# Side-chain changes in a minibinder against a BLUF domain-containing protein

The target is a BLUF domain-containing protein from an unclassified Maritimibacter.

Target sequence: MLKPGPGIRAICPRHISANGIVLDIQVVYISLALHPMGHPSDQEILQQSDARCRALGMTGFLFRTGRYFVQVLEGTARDVWTVMTAIRRDPRHDILREWPPVLAPQRTFDGWSMGYGPLDRDGVLFMLSKNCPFDTPRDALVDQLLRISASQN

Starting binder: MIKILEKILEIFENENENIDIEEKITFVEYWAEIIEKALNDPDTKRFYKLLKKIIKKLKEKKKK

Predicted complex (target, then binder):
């Protein structure tokens, strides 16, 4: 279940830069993995992503399901932009859909983790049913990933 | 589309939190990049032009 809407929320610590308070955002993407689920590259991706997220204080969830990766990533706008640029260039997958960023003044995920599960055919078809980034069931996908993350961690 | 623009304008106008101007610029540039790839429809083109104006205003504030 998603946290309550964007109304008043408990104050969470934010990073402060030399030029003011940072802007936390959330992004979501779906990609087609180069290798089958269980290939050694999955563990390499986990280790590299965990180290990067720990270093930058990013949170989220990376879900491997059948032929796909689905990820939610949360952090400052600049850190998310930098990491997503690297993710788009990574030859171990091809991005099929990337949603525009949304504000995340209170993060959805407590930390960063990775999970595995069977292909949810209806979920995948739902995620790929639109080509327009503005008409997307983004919130439902994030909610599903949060439930999966909670059940596996 | 209108709800998305309202959220972006909220970020642009949120002077009470002293949000780092580079963070605002990055967020709007990220939006513009995603939208640029979908420029085949008139509403999307209009929205893209509005985002570019917001970026210009934010960069003017950065320079003071």

Every structure and binding outcome described here comes from computation rather than experiment.

## 1. Glu33Tyr and Ile35Phe

In a word, the prediction for Glu33Tyr with Ile35Phe is "better". Both sit in the binder's second helix. Tyr33 keeps the glutamate's contact with target Trp81 and adds packing and a hydrogen bond with target Arg88, while binder Lys37 no longer lies near that like-charged arginine. Phe35 meets target Phe134, as the isoleucine did. Aromatic rings plausibly suit these broad side chains, although neither mutation is tested alone. The design becomes the running best.

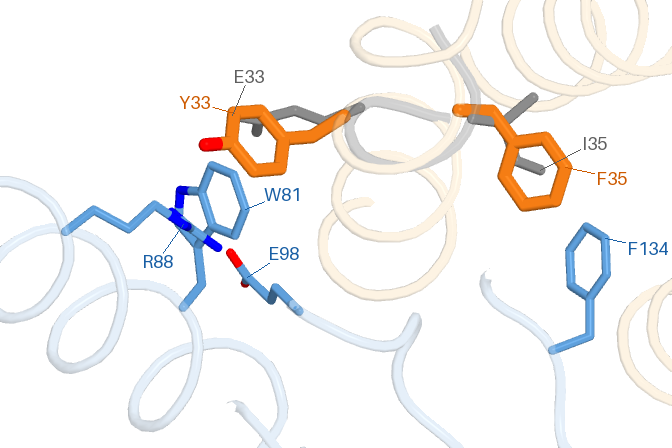
Glu33Tyr and Ile35Phe, with old side chains gray, new ones orange, and target Trp81, Arg88, Glu98 and Phe134 blue. Dashes in these pictures mark polar contacts in a single prediction; the discussion ignores those that don't recur across predictions.

## 2. Glu17Asp, Glu23Ala and Tyr30Glu

Under Glu17Asp, Glu23Ala and Tyr30Glu, predicted affinity falls steeply, and the binder cannot be placed reliably. Loop residue 17 only grazes the target, but the other positions anchor the second helix. Binder Glu23 forms a salt bridge with target Arg78 and hydrogen bonds to the nearby backbone, which an alanine side chain cannot do. Binder Tyr30 lies among target Ile25, Val27, Trp81 and Pro101 and hydrogen-bonds to Arg88 and Glu98, so glutamate would probably bury a charge in largely nonpolar surroundings. The mutations are discarded.

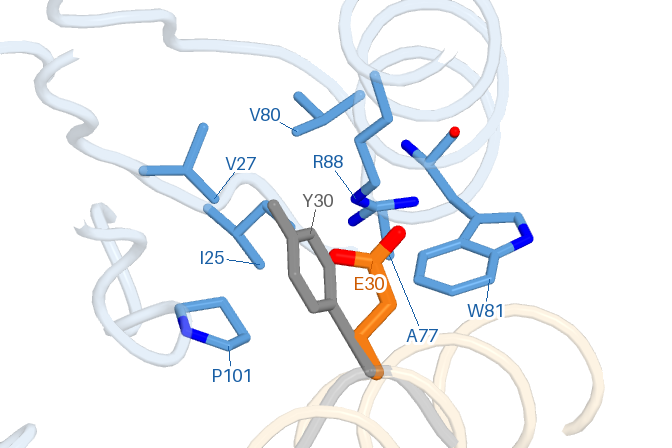
Tyr30Glu overlaid on the earlier pose, with target Ile25, Val27, Trp81 and Arg88.

## 3. Thr26Ala and Tyr30Arg

Here Thr26Ala and Tyr30Arg sharply lower predicted binding, leaving no dependable model of the complex. Binder Thr26 rests against target Ala77, Arg78 and Trp81, and alanine offers them less surface. Arginine at 30 gives up the ring and could bring a positive charge close to target Arg88, which seems the greater disruption. Neither is kept.

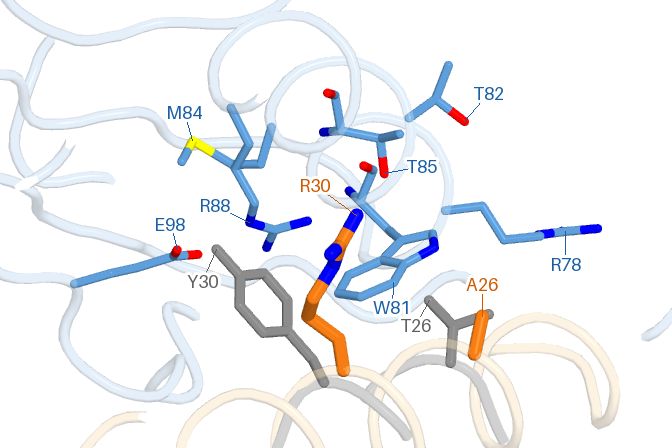
Tyr30Arg and Thr26Ala overlaid on the earlier pose, with target Arg78, Trp81, Arg88 and Glu98.

## 4. Met1Leu and Ile34Val

The calculations indicate that Met1Leu and Ile34Val strongly disfavor complex formation, and the binding mode becomes uncertain. The binder's terminal Met1 touches target Phe134, while its Ile34, in the second helix, fits against target Glu98, Pro100 and Pro133. Valine might underfill that space, but the contacts do not readily explain so large a loss from such conservative mutations. The running best stands.

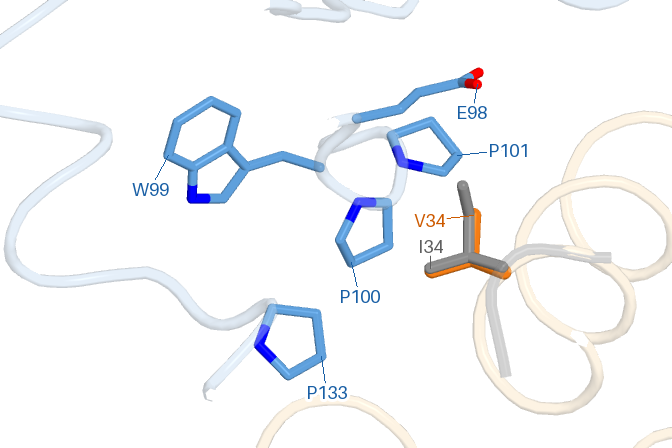
Ile34Val overlaid on the earlier pose, with target Glu98, Pro100 and Pro133.

## 5. Glu22Tyr and Trp31Tyr

Put briefly, the prediction for Glu22Tyr with Trp31Tyr is "much worse", with no trustworthy pose. Binder Trp31 covers target Pro100 and Pro101 and hydrogen-bonds to the Pro101 backbone. Tyrosine has a smaller ring and a differently placed donor, so it may be unable to do both. Glu22Tyr also removes an acid that lies against target Arg78. Both are dropped.

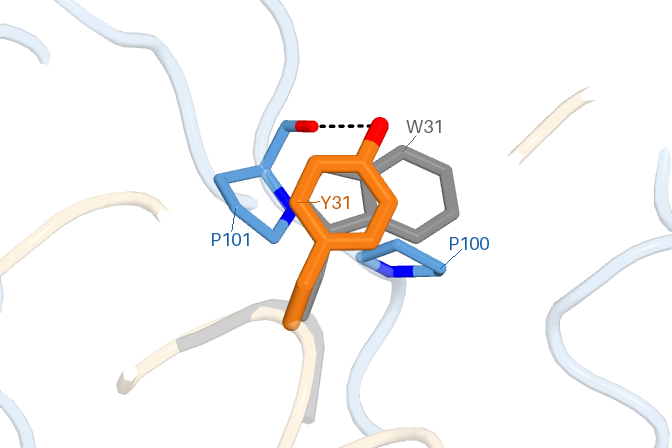
Trp31Tyr beside target Pro100 and Pro101.

## 6. Lys7Glu, Ala38Tyr and Lys64Gln

With Lys7Glu, Ala38Tyr and Lys64Gln, the binder's predicted affinity rises substantially. Position 7, in the first helix, and position 64, at the terminus, make no persistent target contact before or after. Ala38 makes none either, but tyrosine reaches from the second helix to target Cys132, Pro133 and Phe134. A ring against this nonpolar loop is the likeliest source of the gain, though the accompanying charge changes may contribute. All three enter the running best.

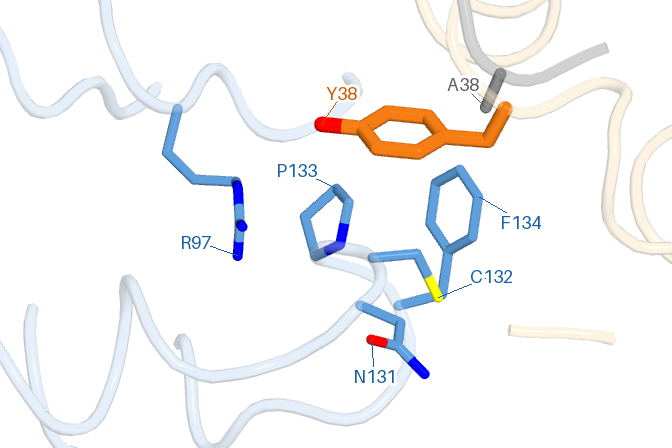
Ala38Tyr beside target Cys132, Pro133 and Phe134.

## 7. Asp20Glu, Glu23Ile and Tyr30Arg

Together, Asp20Glu, Glu23Ile and Tyr30Arg greatly weaken predicted binding, and no reliable arrangement emerges. Binder Asp20, in the loop before the second helix, hydrogen-bonds to target Ser17, pairs backbones with Ile21 and forms a salt bridge with Arg78. Glutamate keeps the charge but may overreach. Meanwhile, isoleucine removes the acid at 23 and arginine the ring at 30. None is retained.

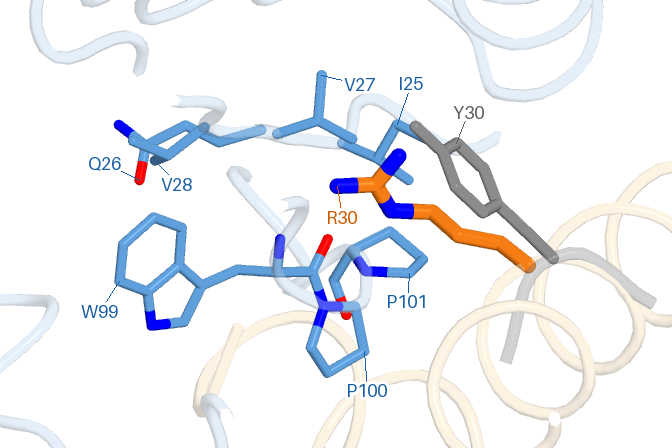
Tyr30Arg overlaid on the earlier pose, with target Ile25, Val27, Trp99 and Pro101.

## 8. Glu23Ile and Tyr30Arg

In the calculations, Glu23Ile and Tyr30Arg heavily disfavor the complex, whose geometry is again unresolved. The preceding loss therefore does not require Asp20Glu. Isoleucine cannot pair with target Arg78, and arginine is probably a poor replacement for a ring between target Val27, Trp81 and Pro101. The pair is set aside.

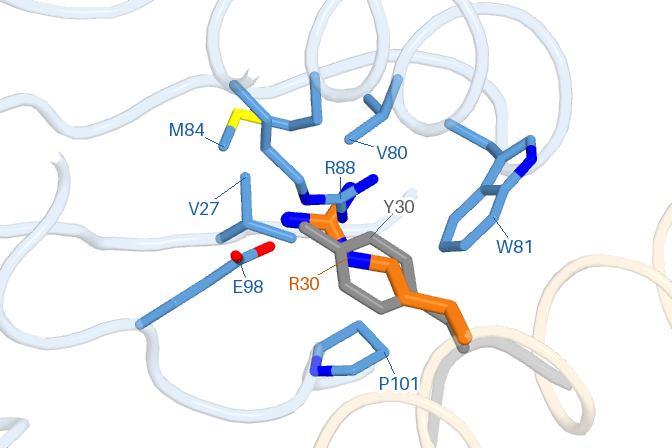
Tyr30Arg overlaid on the earlier pose, with target Val27, Trp81, Arg88 and Glu98.

## 9. Glu22Ser, Glu23Leu and Tyr30Phe

In short, Glu22Ser, Glu23Leu and Tyr30Phe are predicted to be much worse, and yield no credible pose. Phenylalanine preserves the ring at 30 but lacks the hydroxyl for hydrogen bonding to target Arg88 and Glu98. Because the binder also loses two acids beside target Arg78, the hydroxyl's own importance remains open. The running best is unchanged.

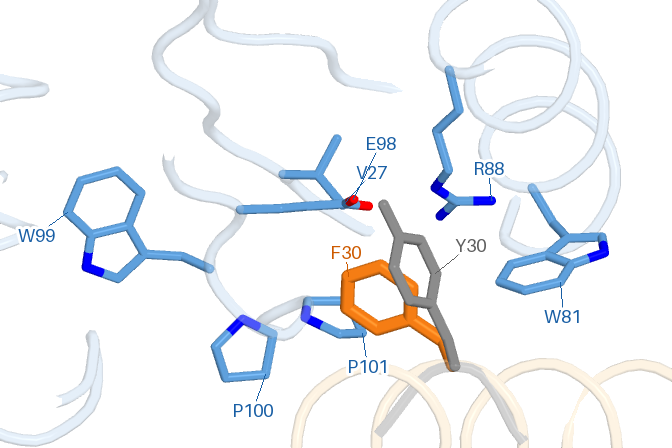
Tyr30Phe overlaid on the earlier pose, with target Trp81, Arg88, Glu98 and Pro101.

## 10. Lys24Gly and Ile34Lys

Under Lys24Gly and Ile34Lys, computed affinity drops sharply and the binder's placement is doubtful. Binder Ile34 now nestles against target Glu98, Trp99, Pro100 and Phe134, a mostly nonpolar patch that probably suits lysine poorly despite the glutamate. Binder Lys24 only brushes target Leu23, but glycine could loosen the second helix. Neither mutation is carried forward.

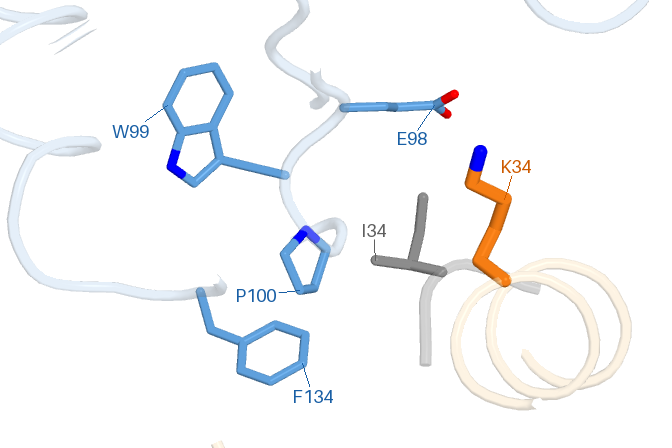
Ile34Lys beside target Glu98, Trp99, Pro100 and Phe134.

## 11. Phe12Arg, Glu17Phe and Asp20Tyr

Here Phe12Arg, Glu17Phe and Asp20Tyr markedly reduce predicted binding, with no well-defined complex. Tyrosine at 20 cannot reproduce the aspartate's salt bridge to target Arg78 and may crowd the loop around target Ser17. Arginine at 12 puts a charge where a ring from the first helix meets target Leu23, whereas position 17 has little contact to lose. The design is discarded.

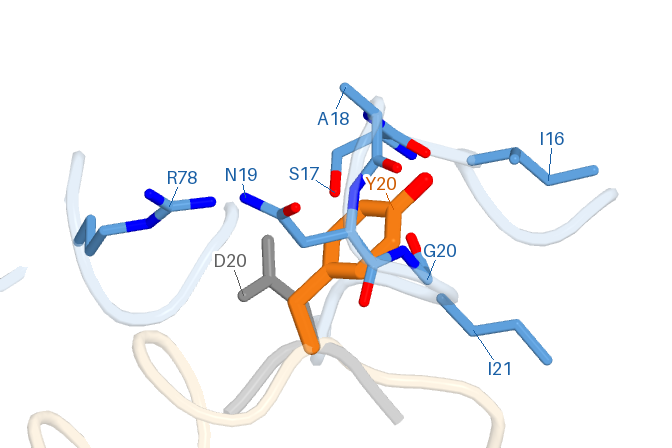
Asp20Tyr overlaid on the earlier pose, with target Ser17, Asn19, Ile21 and Arg78.

## 12. Glu6Lys, Glu17Leu and Phe47Ile

The calculations indicate that Glu6Lys, Glu17Leu and Phe47Ile favor complex formation. Leu17 skims target Ile21, as the glutamate did, and positions 6 and 47, in the first and third helices, have no lasting target contact in either form. The contacts thus leave the gain unexplained, although an effect on the binder's own fold or charge is possible. This design becomes the running best.

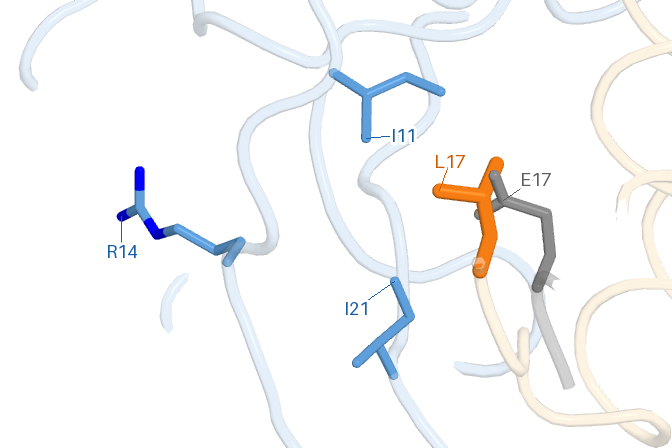
Glu17Leu with target Ile11, Arg14 and Ile21.

## 13. Glu7Met, Tyr30Asp and Tyr38Phe

Summed up, the prediction for Glu7Met, Tyr30Asp and Tyr38Phe is "much worse", and the pose is unreliable. Aspartate is short and charged, so it probably neither fills the site of binder Tyr30 nor suits neighboring target Glu98. Position 38 loses its hydroxyl beside target Cys132 to Phe134, and position 7 has no stable contact to give up. None is adopted.

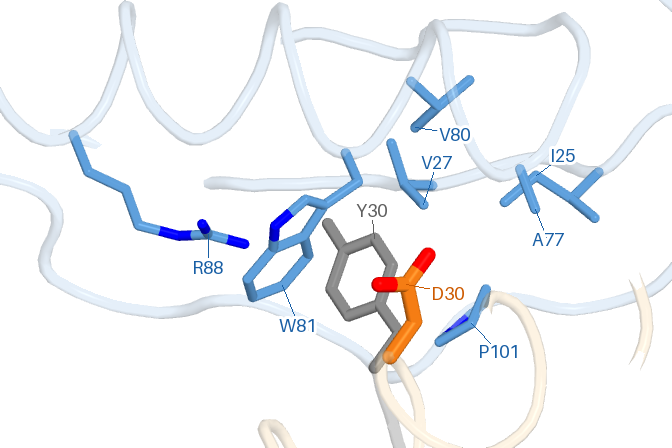
Tyr30Asp overlaid on the earlier pose, with target Val27, Trp81, Arg88 and Pro101.

## 14. Glu22Ala and Tyr38Phe

With Glu22Ala and Tyr38Phe, predicted affinity declines steeply, and the binder finds no convincing position. Alanine removes an acid beside target Arg78, while phenylalanine should still be able to lie against target Pro133 and Phe134. Neither original residue shows a hydrogen bond or salt bridge to the target, so the contacts explain the size of the loss poorly. Glu22 and Tyr38 stay.

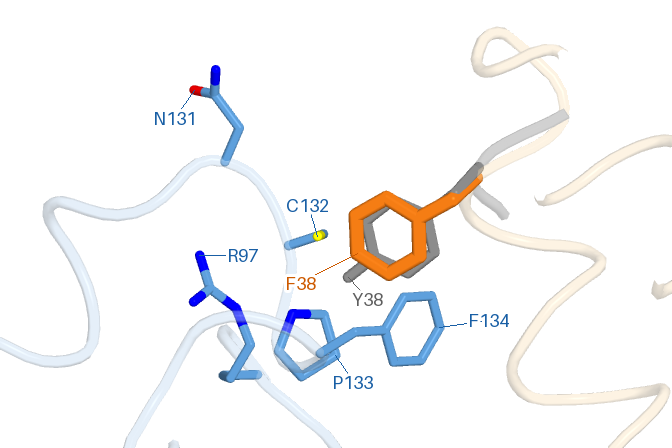
Tyr38Phe overlaid on the earlier pose, with target Cys132, Pro133 and Phe134.

## 15. Phe12Leu, Glu23Asp and Thr44Ala

Together, Phe12Leu, Glu23Asp and Thr44Ala lower predicted binding. Asp23 hydrogen-bonds to the backbone of target Leu23 instead of Ala77 and Arg78, and the salt bridge disappears, as does binder Thr26's contact with Arg78. The shorter acid apparently sits differently in this site. Leu12 loses a faint contact with target Leu103, while Ala44, in the third helix, settles against target Phe134. The running best is retained.

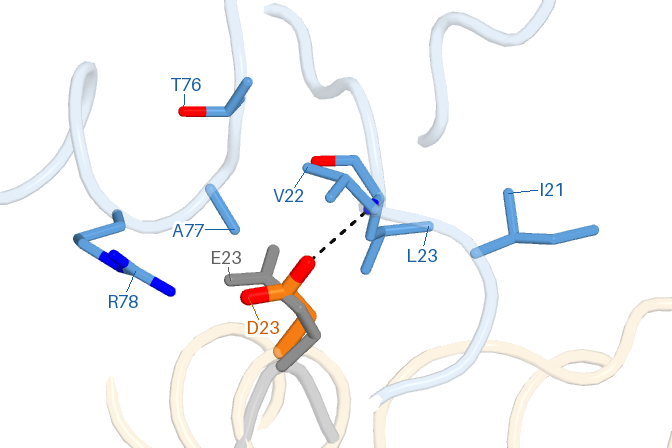
Glu23Asp with target Val22, Leu23, Ala77 and Arg78.

## 16. Glu7Ala and Phe12Met

By calculation, Glu7Ala and Phe12Met strongly disfavor the complex. In the first helix, Ala7 gains a slight contact with target Leu103 and Met12 loses one. Further away, binder Met1 leaves target Pro100, and binder Glu23 loses its packing with target Ala77 and its hydrogen bond to the Arg78 backbone. The mutations may therefore act indirectly, by shifting how the helices sit. Both are dropped.

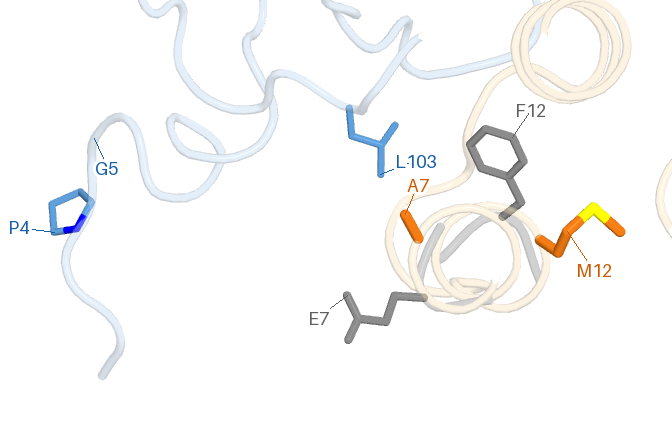
Glu7Ala and Phe12Met with target Pro4, Gly5 and Leu103.

## 17. Ile4Leu, Glu23Asp and Thr26Ala

In brief, Ile4Leu, Glu23Asp and Thr26Ala are predicted to be much worse. This time Asp23 keeps the salt bridge to target Arg78, so that bond alone does not preserve predicted affinity. Ala26 retains the threonine's neighbors, and Leu4, in the first helix, meets target Val102 more fully. Binder Glu29 gains a hydrogen bond to target Trp81, but binder Ile11 and Phe27 lose target Leu103 and Val102, respectively. These mixed changes reveal no single cause, and the design is set aside.

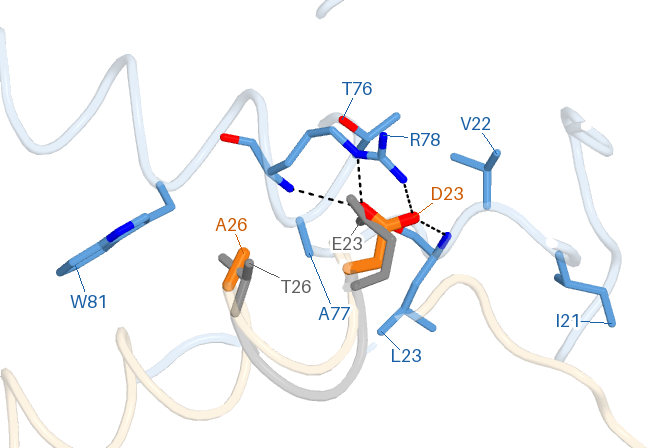
Glu23Asp and Thr26Ala with target Leu23, Ala77, Arg78 and Trp81.

## 18. Asn18Gly, Glu22Asp and Glu23Asp

Under Asn18Gly, Glu22Asp and Glu23Asp, predicted affinity moves downward. Gly18 preserves the loop's backbone hydrogen bond with target Ile21, which needs no side chain. Asp22 no longer reaches target Arg78, however, and both Asp23 and the unchanged binder Asp20 lose their salt bridges to it. Shortening the acids appears to loosen the whole cluster around this arginine. The mutations are not kept.

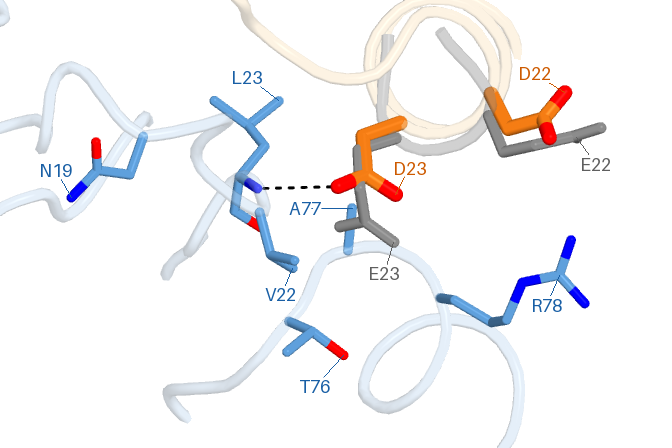
Glu23Asp and Glu22Asp with target Val22, Leu23, Ala77 and Arg78.

## What the predictions favor

The best design overall is design 12, which has a confidently modelled interface and is predicted to bind much better than the starting binder. It carries Glu6Lys, Lys7Glu, Glu17Leu, Glu33Tyr, Ile35Phe, Ala38Tyr, Phe47Ile and Lys64Gln.

Final binder: MIKILKEILEIFENENLNIDIEEKITFVEYWAYIFEKYLNDPDTKRIYKLLKKIIKKLKEKKKQ

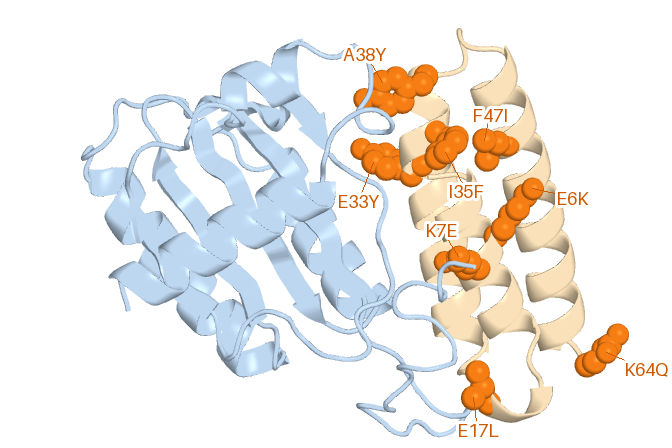
The final complex, with the target pale blue, the binder pale orange and side chains that differ from the start as orange spheres.

The binder's second helix and the loop before it carry most of the interface. Around target Arg78, the predictions favor acids of particular lengths: Asp20, Glu22 and Glu23, supported by Thr26 and by the loop's backbone pairing with target Ile21. In the middle, they favor Tyr30, which combines nonpolar packing with hydrogen bonds to target Arg88 and Glu98, and Phe27 and Trp31 against target Pro101. Further along, they favor Tyr33 beside target Trp81 and Arg88, with Ile34, Phe35 and Tyr38 around target Phe134.

Mutations always come in groups here, so these preferences are inferences. Within that limit, the predictions argue against charge at binder positions 30 and 34, shorter or uncharged residues at 22 and 23, and replacing Asp20 or Phe12. Even conservative swaps at 30, 31, 34 and 38 accompany large predicted losses. They favor leaving the established anchors intact and adding aromatic contact at the edge of the site.